Editing a minibinder against ribosomal RNA small subunit methyltransferase G

The target, from the Anaeromyxobacter ribosomal RNA small subunit methyltransferase G: MEPAFHAALSRGLAALALPVAPEALPRLERFADRLLAWNRKVNLTTITDPAEVAEKHLVDSLLLLPLLDEVRTLLDLGSGAGLPGVPLACARPALEVTCCDSVAKKVAFVKAVAAELDLPVRAFAVRAEGDPEGEKLPRADAVVSRALSDPERWVPLGVRYLAPGGTLFAMLGREADEARLAAIGAASGLALVDVSRFELPLSRSARAIARWRAR

The starting binder, a 94-residue miniprotein: MDPKLKYLYERVKKGLPDAYVHVAGMVVFIKFNEKSSFAIILLIEDNKINMYWVARIGGILHHYKITFPYSDKGIDEVIEVSRKVLEEERRRQQ

Predicted starting complex, target first:
Amino acid sequence: MEPAFHAALSRGLAALALPVAPEALPRLERFADRLLAWNRKVNLTTITDPAEVAEKHLVDSLLLLPLLDEVRTLLDLGSGAGLPGVPLACARPALEVTCCDSVAKKVAFVKAVAAELDLPVRAFAVRAEGDPEGEKLPRADAVVSRALSDPERWVPLGVRYLAPGGTLFAMLGREADEARLAAIGAASGLALVDVSRFELPLSRSARAIARWRAR
Amino acid sequence: MDPKLKYLYERVKKGLPDAYVHVAGMVVFIKFNEKSSFAIILLIEDNKINMYWVARIGGILHHYKITFPYSDKGIDEVIEVSRKVLEEERRRQQ
């Protein structure tokens, strides 16, 4: 990867105080290399600039790290090329990640990179429609989706995949109305825990992460 | 490893023997232990040491940054402030 990738990644980790394992940077770099290599034949991402990959795919995924206290298992629904799930596993190797996406070629990429990096990541070519038992998907301590960004649609779906005591995460852009997010959670039997806000240091893009737990 | 980064790492590791101190890429991490979700991060820039951390207070994430000169005196201050930040965060988690 180019110097601009390394600079952007290090800046994001530092400015956002993102806790990573010692092995995280080589793994994240290898993941990005594989993503761009596969992207030539499989349309995995429209973002190909090295600094943008570092910030908008990797740092953006890693925003969850300070919020994953005592989480052992994570389910990434609609993971695509494994975002945010695979970067999280790279940064925190004790985290067991399950990725799910309906597009088989994207799942094949996740399987290949997880095997190459010896990550505790499983991937399944299945559409998550709210029936974890029928879909053979686990319930998890953390349930997340970057692809399903509309909380009104995401929360009723994601709640179905929570393990007892689990946390549901929404990865949001600029807008995060806490009163509305609390109401959305309540309709699914969840209480809003908090909304954490971030700014990506190079693009200055606003991000928010909402967390819900069972009442 | 960059000699300035290596020296900073070695000084911090010696000065914080009860912390888990490691390097990844171009930054030094100071954690409670290998699995900690809390970290202080040190980045060297323009002959200065930028210290970053995040604390959750009342459900809100507060982002902090303090800058020190890259010198033995500045590194002494990094160690002392890091110790206080770790102590405060440990109390907050109890």

The binder lays a beta sheet across two neighbouring patches of the target. One is a largely nonpolar stretch of helix and loop that includes target Ala14, Ala17, Leu18, Pro19, Val20 and Pro22. The other is more polar and includes target Pro66, Asp69, Asp194, Ser196 and Phe198. All structures and binding outcomes here are computed predictions, not measurements. Each design makes one edit to the working design, which is the best sequence so far.

The first design carries V54K, and the predicted call is a large loss of binding. Binder Val54, on the fourth strand, rests against target Ala17. With lysine there, the binder has no reliable modelled position on the target. A long, charged side chain plausibly suits this nonpolar contact less well than a compact valine. The starting sequence remains the working design.

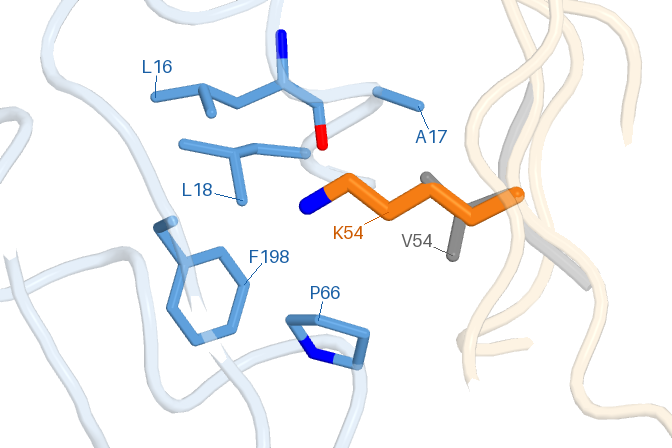
V54K laid onto the earlier pose, with the old side chain in gray, the new one in orange and target Leu16, Ala17, Leu18, Pro66 and Phe198 in blue. Only one of the repeated predictions is pictured each time, with dashes for its possible hydrogen bonds; the text follows the consensus of the predictions, so the two can differ.

When A24I is introduced into the working design, predicted binding is greatly weakened. Binder Ala24, on the first strand, meets target Leu25 with only a methyl group, and the isoleucine version yields no dependable complex. Extra hydrocarbon helps only where there is space for it, and this spot may have little. Alanine stays.

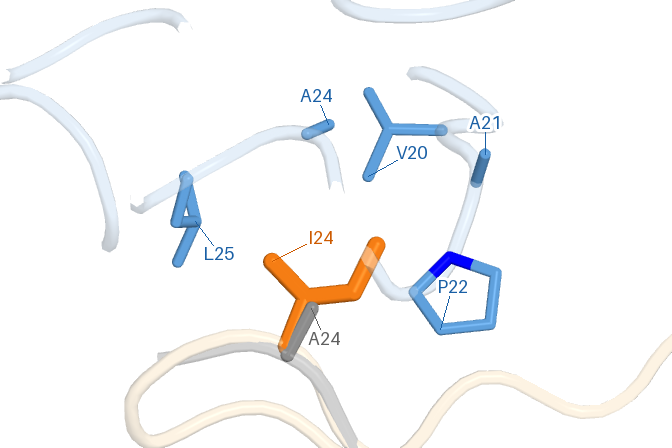
A24I laid onto the earlier pose, near target Val20, Pro22 and Leu25.

The I41L edit sharply reduces predicted affinity. Binder Ile41, on the third strand, touches target Ala14, Ala17 and Leu18, whereas leucine leaves the binder's placement uncertain. The two side chains have the same volume but branch at different carbons, which suggests that shape matters in a close fit here. The edit is dropped.

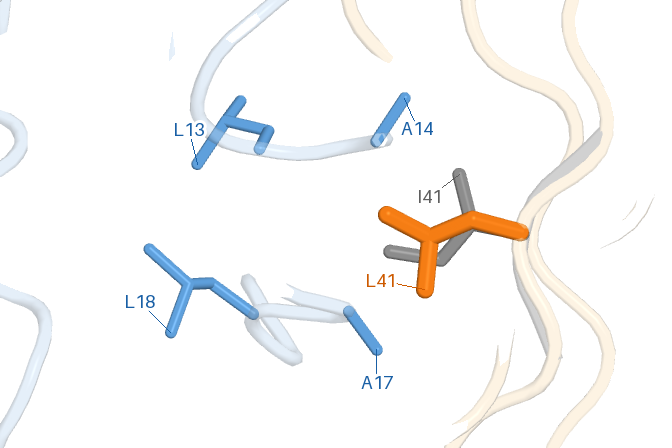
I41L superimposed on the earlier pose, with target Leu13, Ala14, Ala17 and Leu18.

I41F seems to hurt binding badly in the prediction. It replaces the same binder isoleucine with a broad, rigid ring, and no trustworthy arrangement of the two chains emerges. Target Ala14 and Ala17 have very short side chains, so the sheet may need to come closer than a phenylalanine allows. The working design is unchanged.

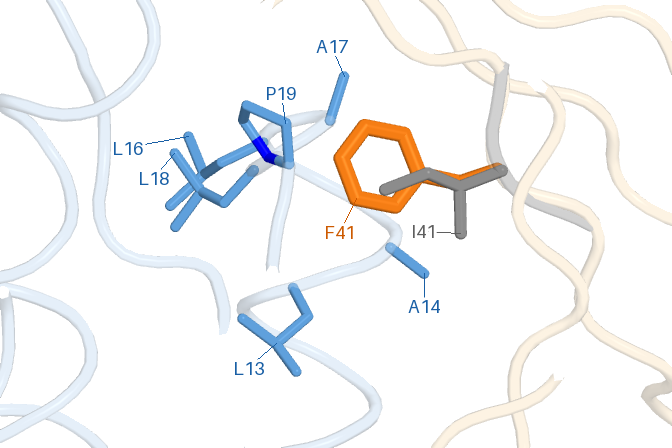
I41F laid onto the earlier pose, among target Leu13, Ala14, Ala17, Leu18 and Pro19.

For L61H, the predicted call is much weaker binding. Binder Leu61, on the fifth strand, lies against target Ser196 and Phe198. Histidine is flatter and more polar, and with it the complex is too uncertain to assign contacts. Leucine probably makes the better nonpolar partner for the target's phenyl ring, and it is retained.

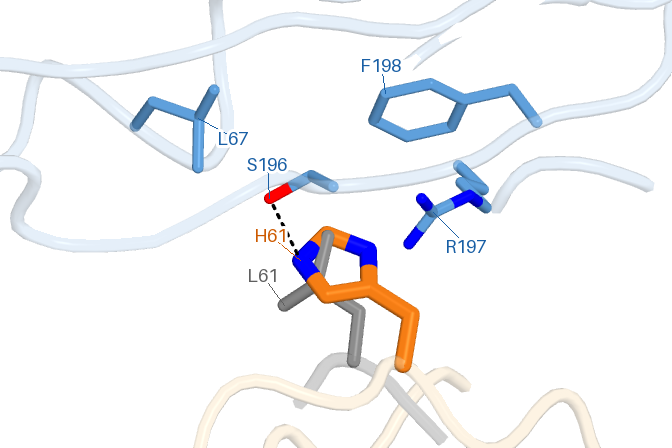
L61H with target Leu67, Ser196, Arg197 and Phe198.

With A24Y in the working design, modelled binding falls steeply. The small contact between binder Ala24 and target Leu25 gives way to a complex with no well-defined geometry. A branched chain and an aromatic ring both fare poorly here, so added bulk is the likeliest shared cause. The edit is set aside.

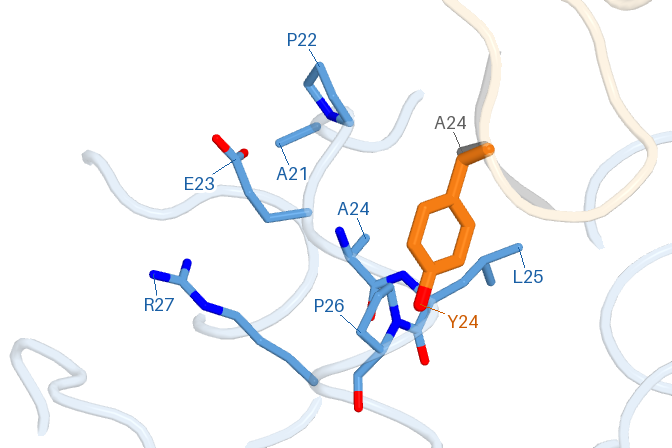
A24Y superimposed on the earlier pose, near target Ala21, Pro22, Glu23, Leu25 and Pro26.

The Y20D edit greatly reduces computed affinity. Binder Tyr20, on the first strand, only grazes target Pro22, yet the aspartate version cannot be placed with any certainty. So slight a contact does not explain the result. One possibility is that aspartate, a poor strand former, unsettles the binder's own sheet. Tyrosine stays.

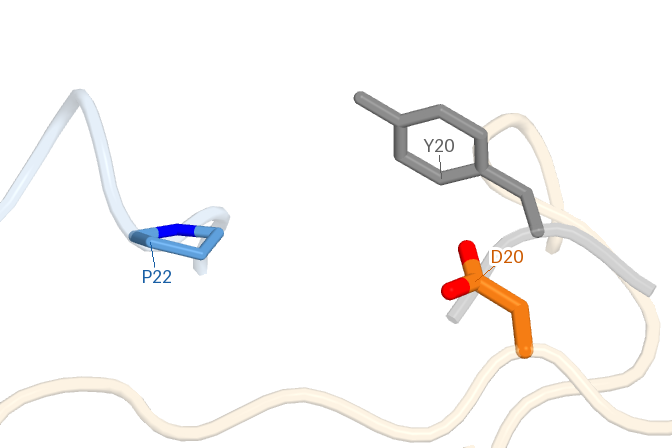
Y20D beside target Pro22.

L43F appears to cost a great deal of predicted binding. Binder Leu43, on the third strand, covers target Ala14, and phenylalanine leaves the binding mode unresolved. As at neighbouring binder position 41, a ring may hold the sheet too far from the target helix. The starting sequence is still the working design.

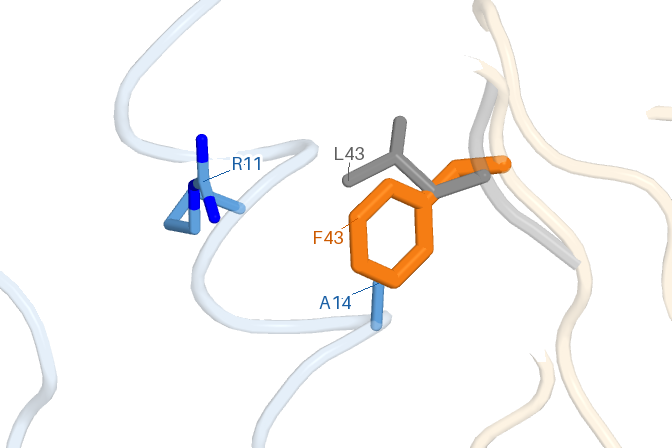
L43F laid onto the earlier pose, with target Arg11 and Ala14.

For H22Y, the predicted call is a large gain in binding. Binder His22, on the first strand, hydrogen bonds to the backbone of target Val20 and leans on target Pro22. Tyrosine does both as well, while binder Lys31 loses its own hydrogen bond to that backbone. The contacts alone therefore do not account for the gain. Tyrosine's longer reach may give a better hydrogen bond geometry, and its larger ring may sit more snugly on the proline. H22Y joins the working design.

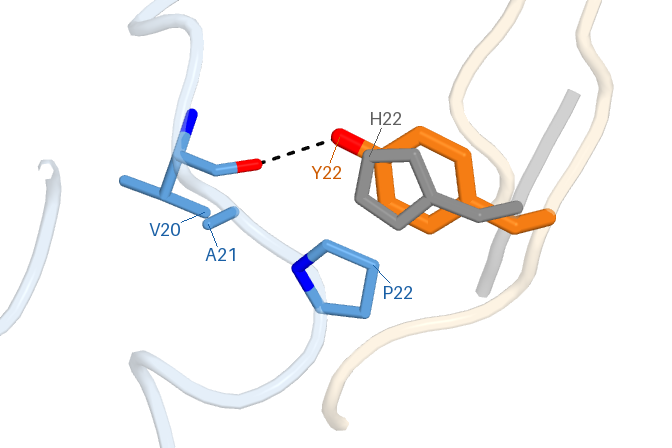
H22Y with target Val20, Ala21 and Pro22.

When V54K is introduced into this new working design, predicted binding is weakened. This time the contacts can be read: binder Lys54 keeps valine's contact with target Ala17 and adds a hydrogen bond to the backbone of target Leu16. Elsewhere, binder Ala24 reaches target Pro22, binder Phe29 shifts from target Val20 to Pro19, and binder Leu61 parts from target Ser196. The new bond may not repay the cost of drawing a charged group away from water. Valine is kept.

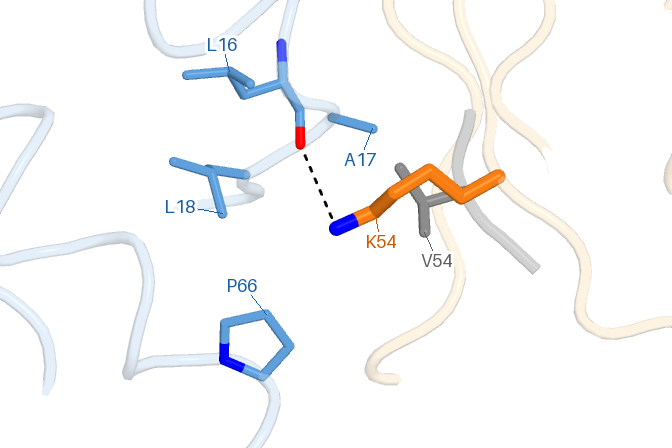
V54K with target Leu16, Ala17, Leu18 and Pro66.

The I41A edit strongly enhances predicted affinity. In the working design, binder Ile41 touches target Ala14 and Ala17, and alanine keeps only the contact with Ala14. Other parts of the sheet adjust: binder Val27 now meets target Ala14, binder Tyr22 settles against target Val20, and binder Phe29 trades target Val20 for Leu13. Binder Ala24 loses touch with target Leu25.

A reasonable inference is that a smaller side chain lets the sheet seat more closely on the helix. That fits the poor showing of leucine and phenylalanine here, although those designs lack H22Y. A residue can make good-looking contacts and still obstruct its neighbours. I41A is carried forward with H22Y.

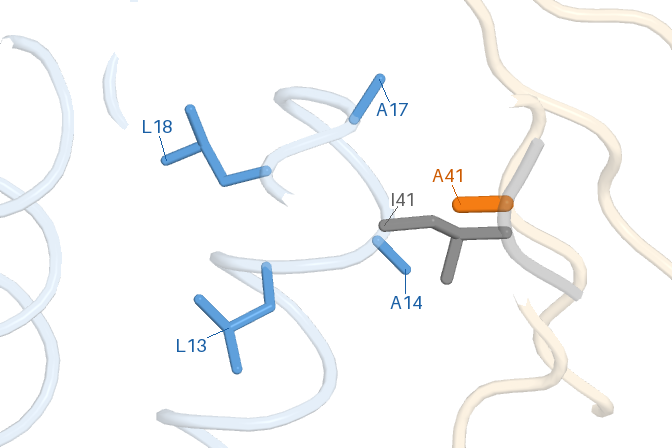
I41A with target Leu13, Ala14, Ala17 and Leu18.

V27I seems neutral for predicted binding. Binder Val27, on the second strand, lies against target Ser10 and Ala14, and isoleucine extends this to target Leu13. In exchange, binder Phe29 loses that leucine, and binder Met26 loses both its packing and its backbone hydrogen bond with target Ser10. The gain and losses appear to cancel, so valine stays.

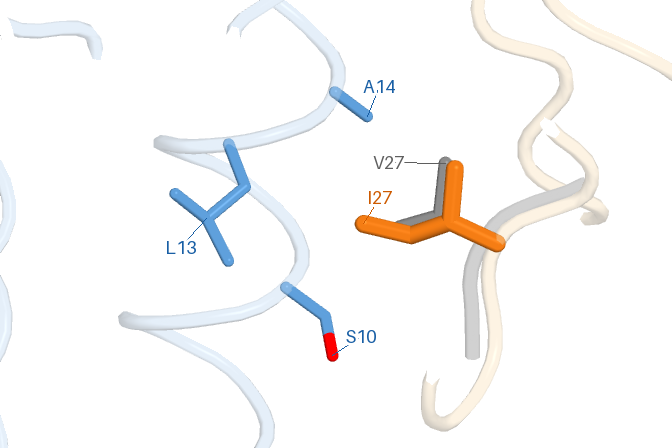
V27I with target Ser10, Leu13 and Ala14.

For E45S, the predicted call is little change in binding. Binder Glu45, on the third strand, forms a salt bridge with target Arg11, whereas serine makes no lasting contact with the target. Surface ion pairs often contribute little because water solvates both partners well, and that may be the case here. The working design keeps glutamate.

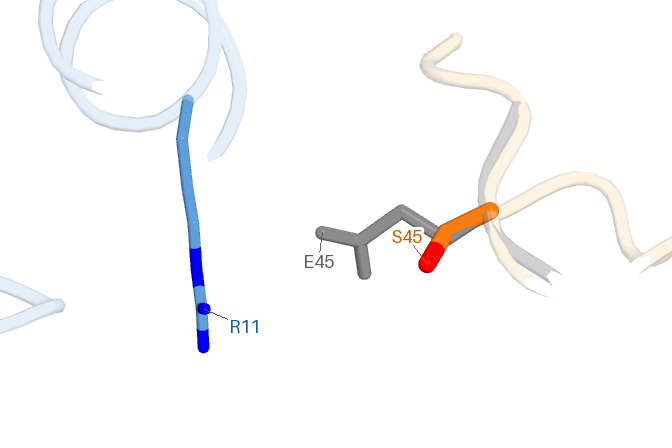
E45S near target Arg11.

When S37K is introduced, modelled binding is left essentially unchanged. Binder Ser37, in a loop, touches target Pro66 and hydrogen bonds to target Asp69. Lysine still touches the proline, hydrogen bonds to its backbone and forms a salt bridge with the aspartate. Immobilizing and partly desolvating a flexible side chain may cost about as much as these interactions return. The edit is not adopted.

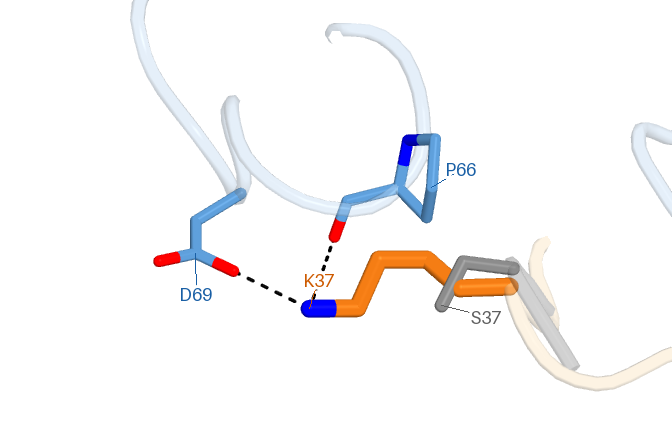
S37K with target Pro66 and Asp69.

The K31I edit is about neutral with respect to predicted affinity. Binder Lys31, on the second strand, rests on target Pro19, and isoleucine does the same. This suggests that the hydrocarbon part of lysine supplies the contact and that its charge matters little in this design. Lysine remains.

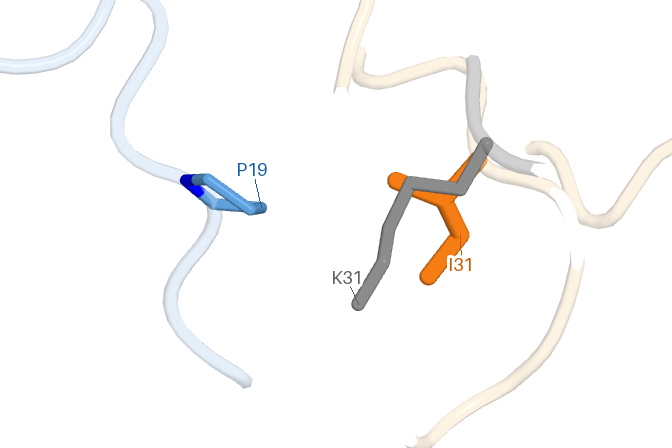
K31I beside target Pro19.

The best design overall carries H22Y and I41A. It has a confidently modelled interface and is predicted to bind far better than the starting binder.

Its sequence is: MDPKLKYLYERVKKGLPDAYVYVAGMVVFIKFNEKSSFAIALLIEDNKINMYWVARIGGILHHYKITFPYSDKGIDEVIEVSRKVLEEERRRQQ

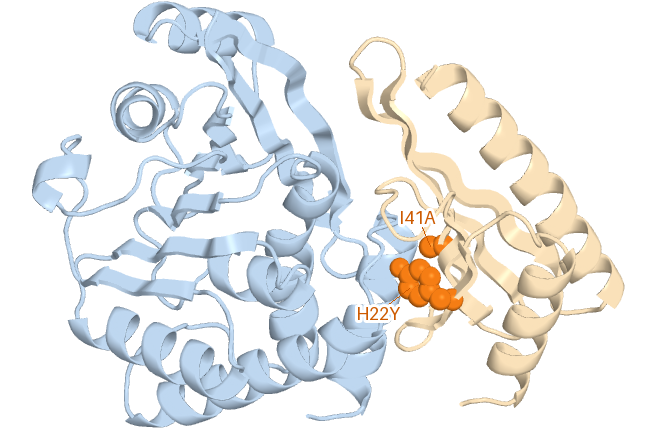
The whole final complex, with the target in pale blue, the binder in pale orange and the side chains changed by H22Y and I41A as orange spheres.

Against this target, the predictions favor a sheet that presents modest nonpolar side chains to the helix and loop around target Ala14 and Ala17. On the binder, that means alanine at 41, leucine at 43, valine at 54 and valine or isoleucine at 27, with Phe29 covering target Leu13, Leu18 and Pro19. They also favor tyrosine at binder position 22, where it pairs ring packing with a hydrogen bond to the target backbone, and leucine at 61 against target Phe198. Binder Met26, Ala39, Tyr52, Arg56 and His63 make further contacts, but like Phe29 their importance is untested.

The predictions disfavor added bulk at binder position 24, phenylalanine at 41 or 43, leucine at 41, lysine at 54, histidine at 61 and aspartate in place of Tyr20. They are largely indifferent to the charges added or removed at binder positions 31, 37 and 45. Overall, they appear to reward a close fit to the target's nonpolar patch more than extra salt bridges.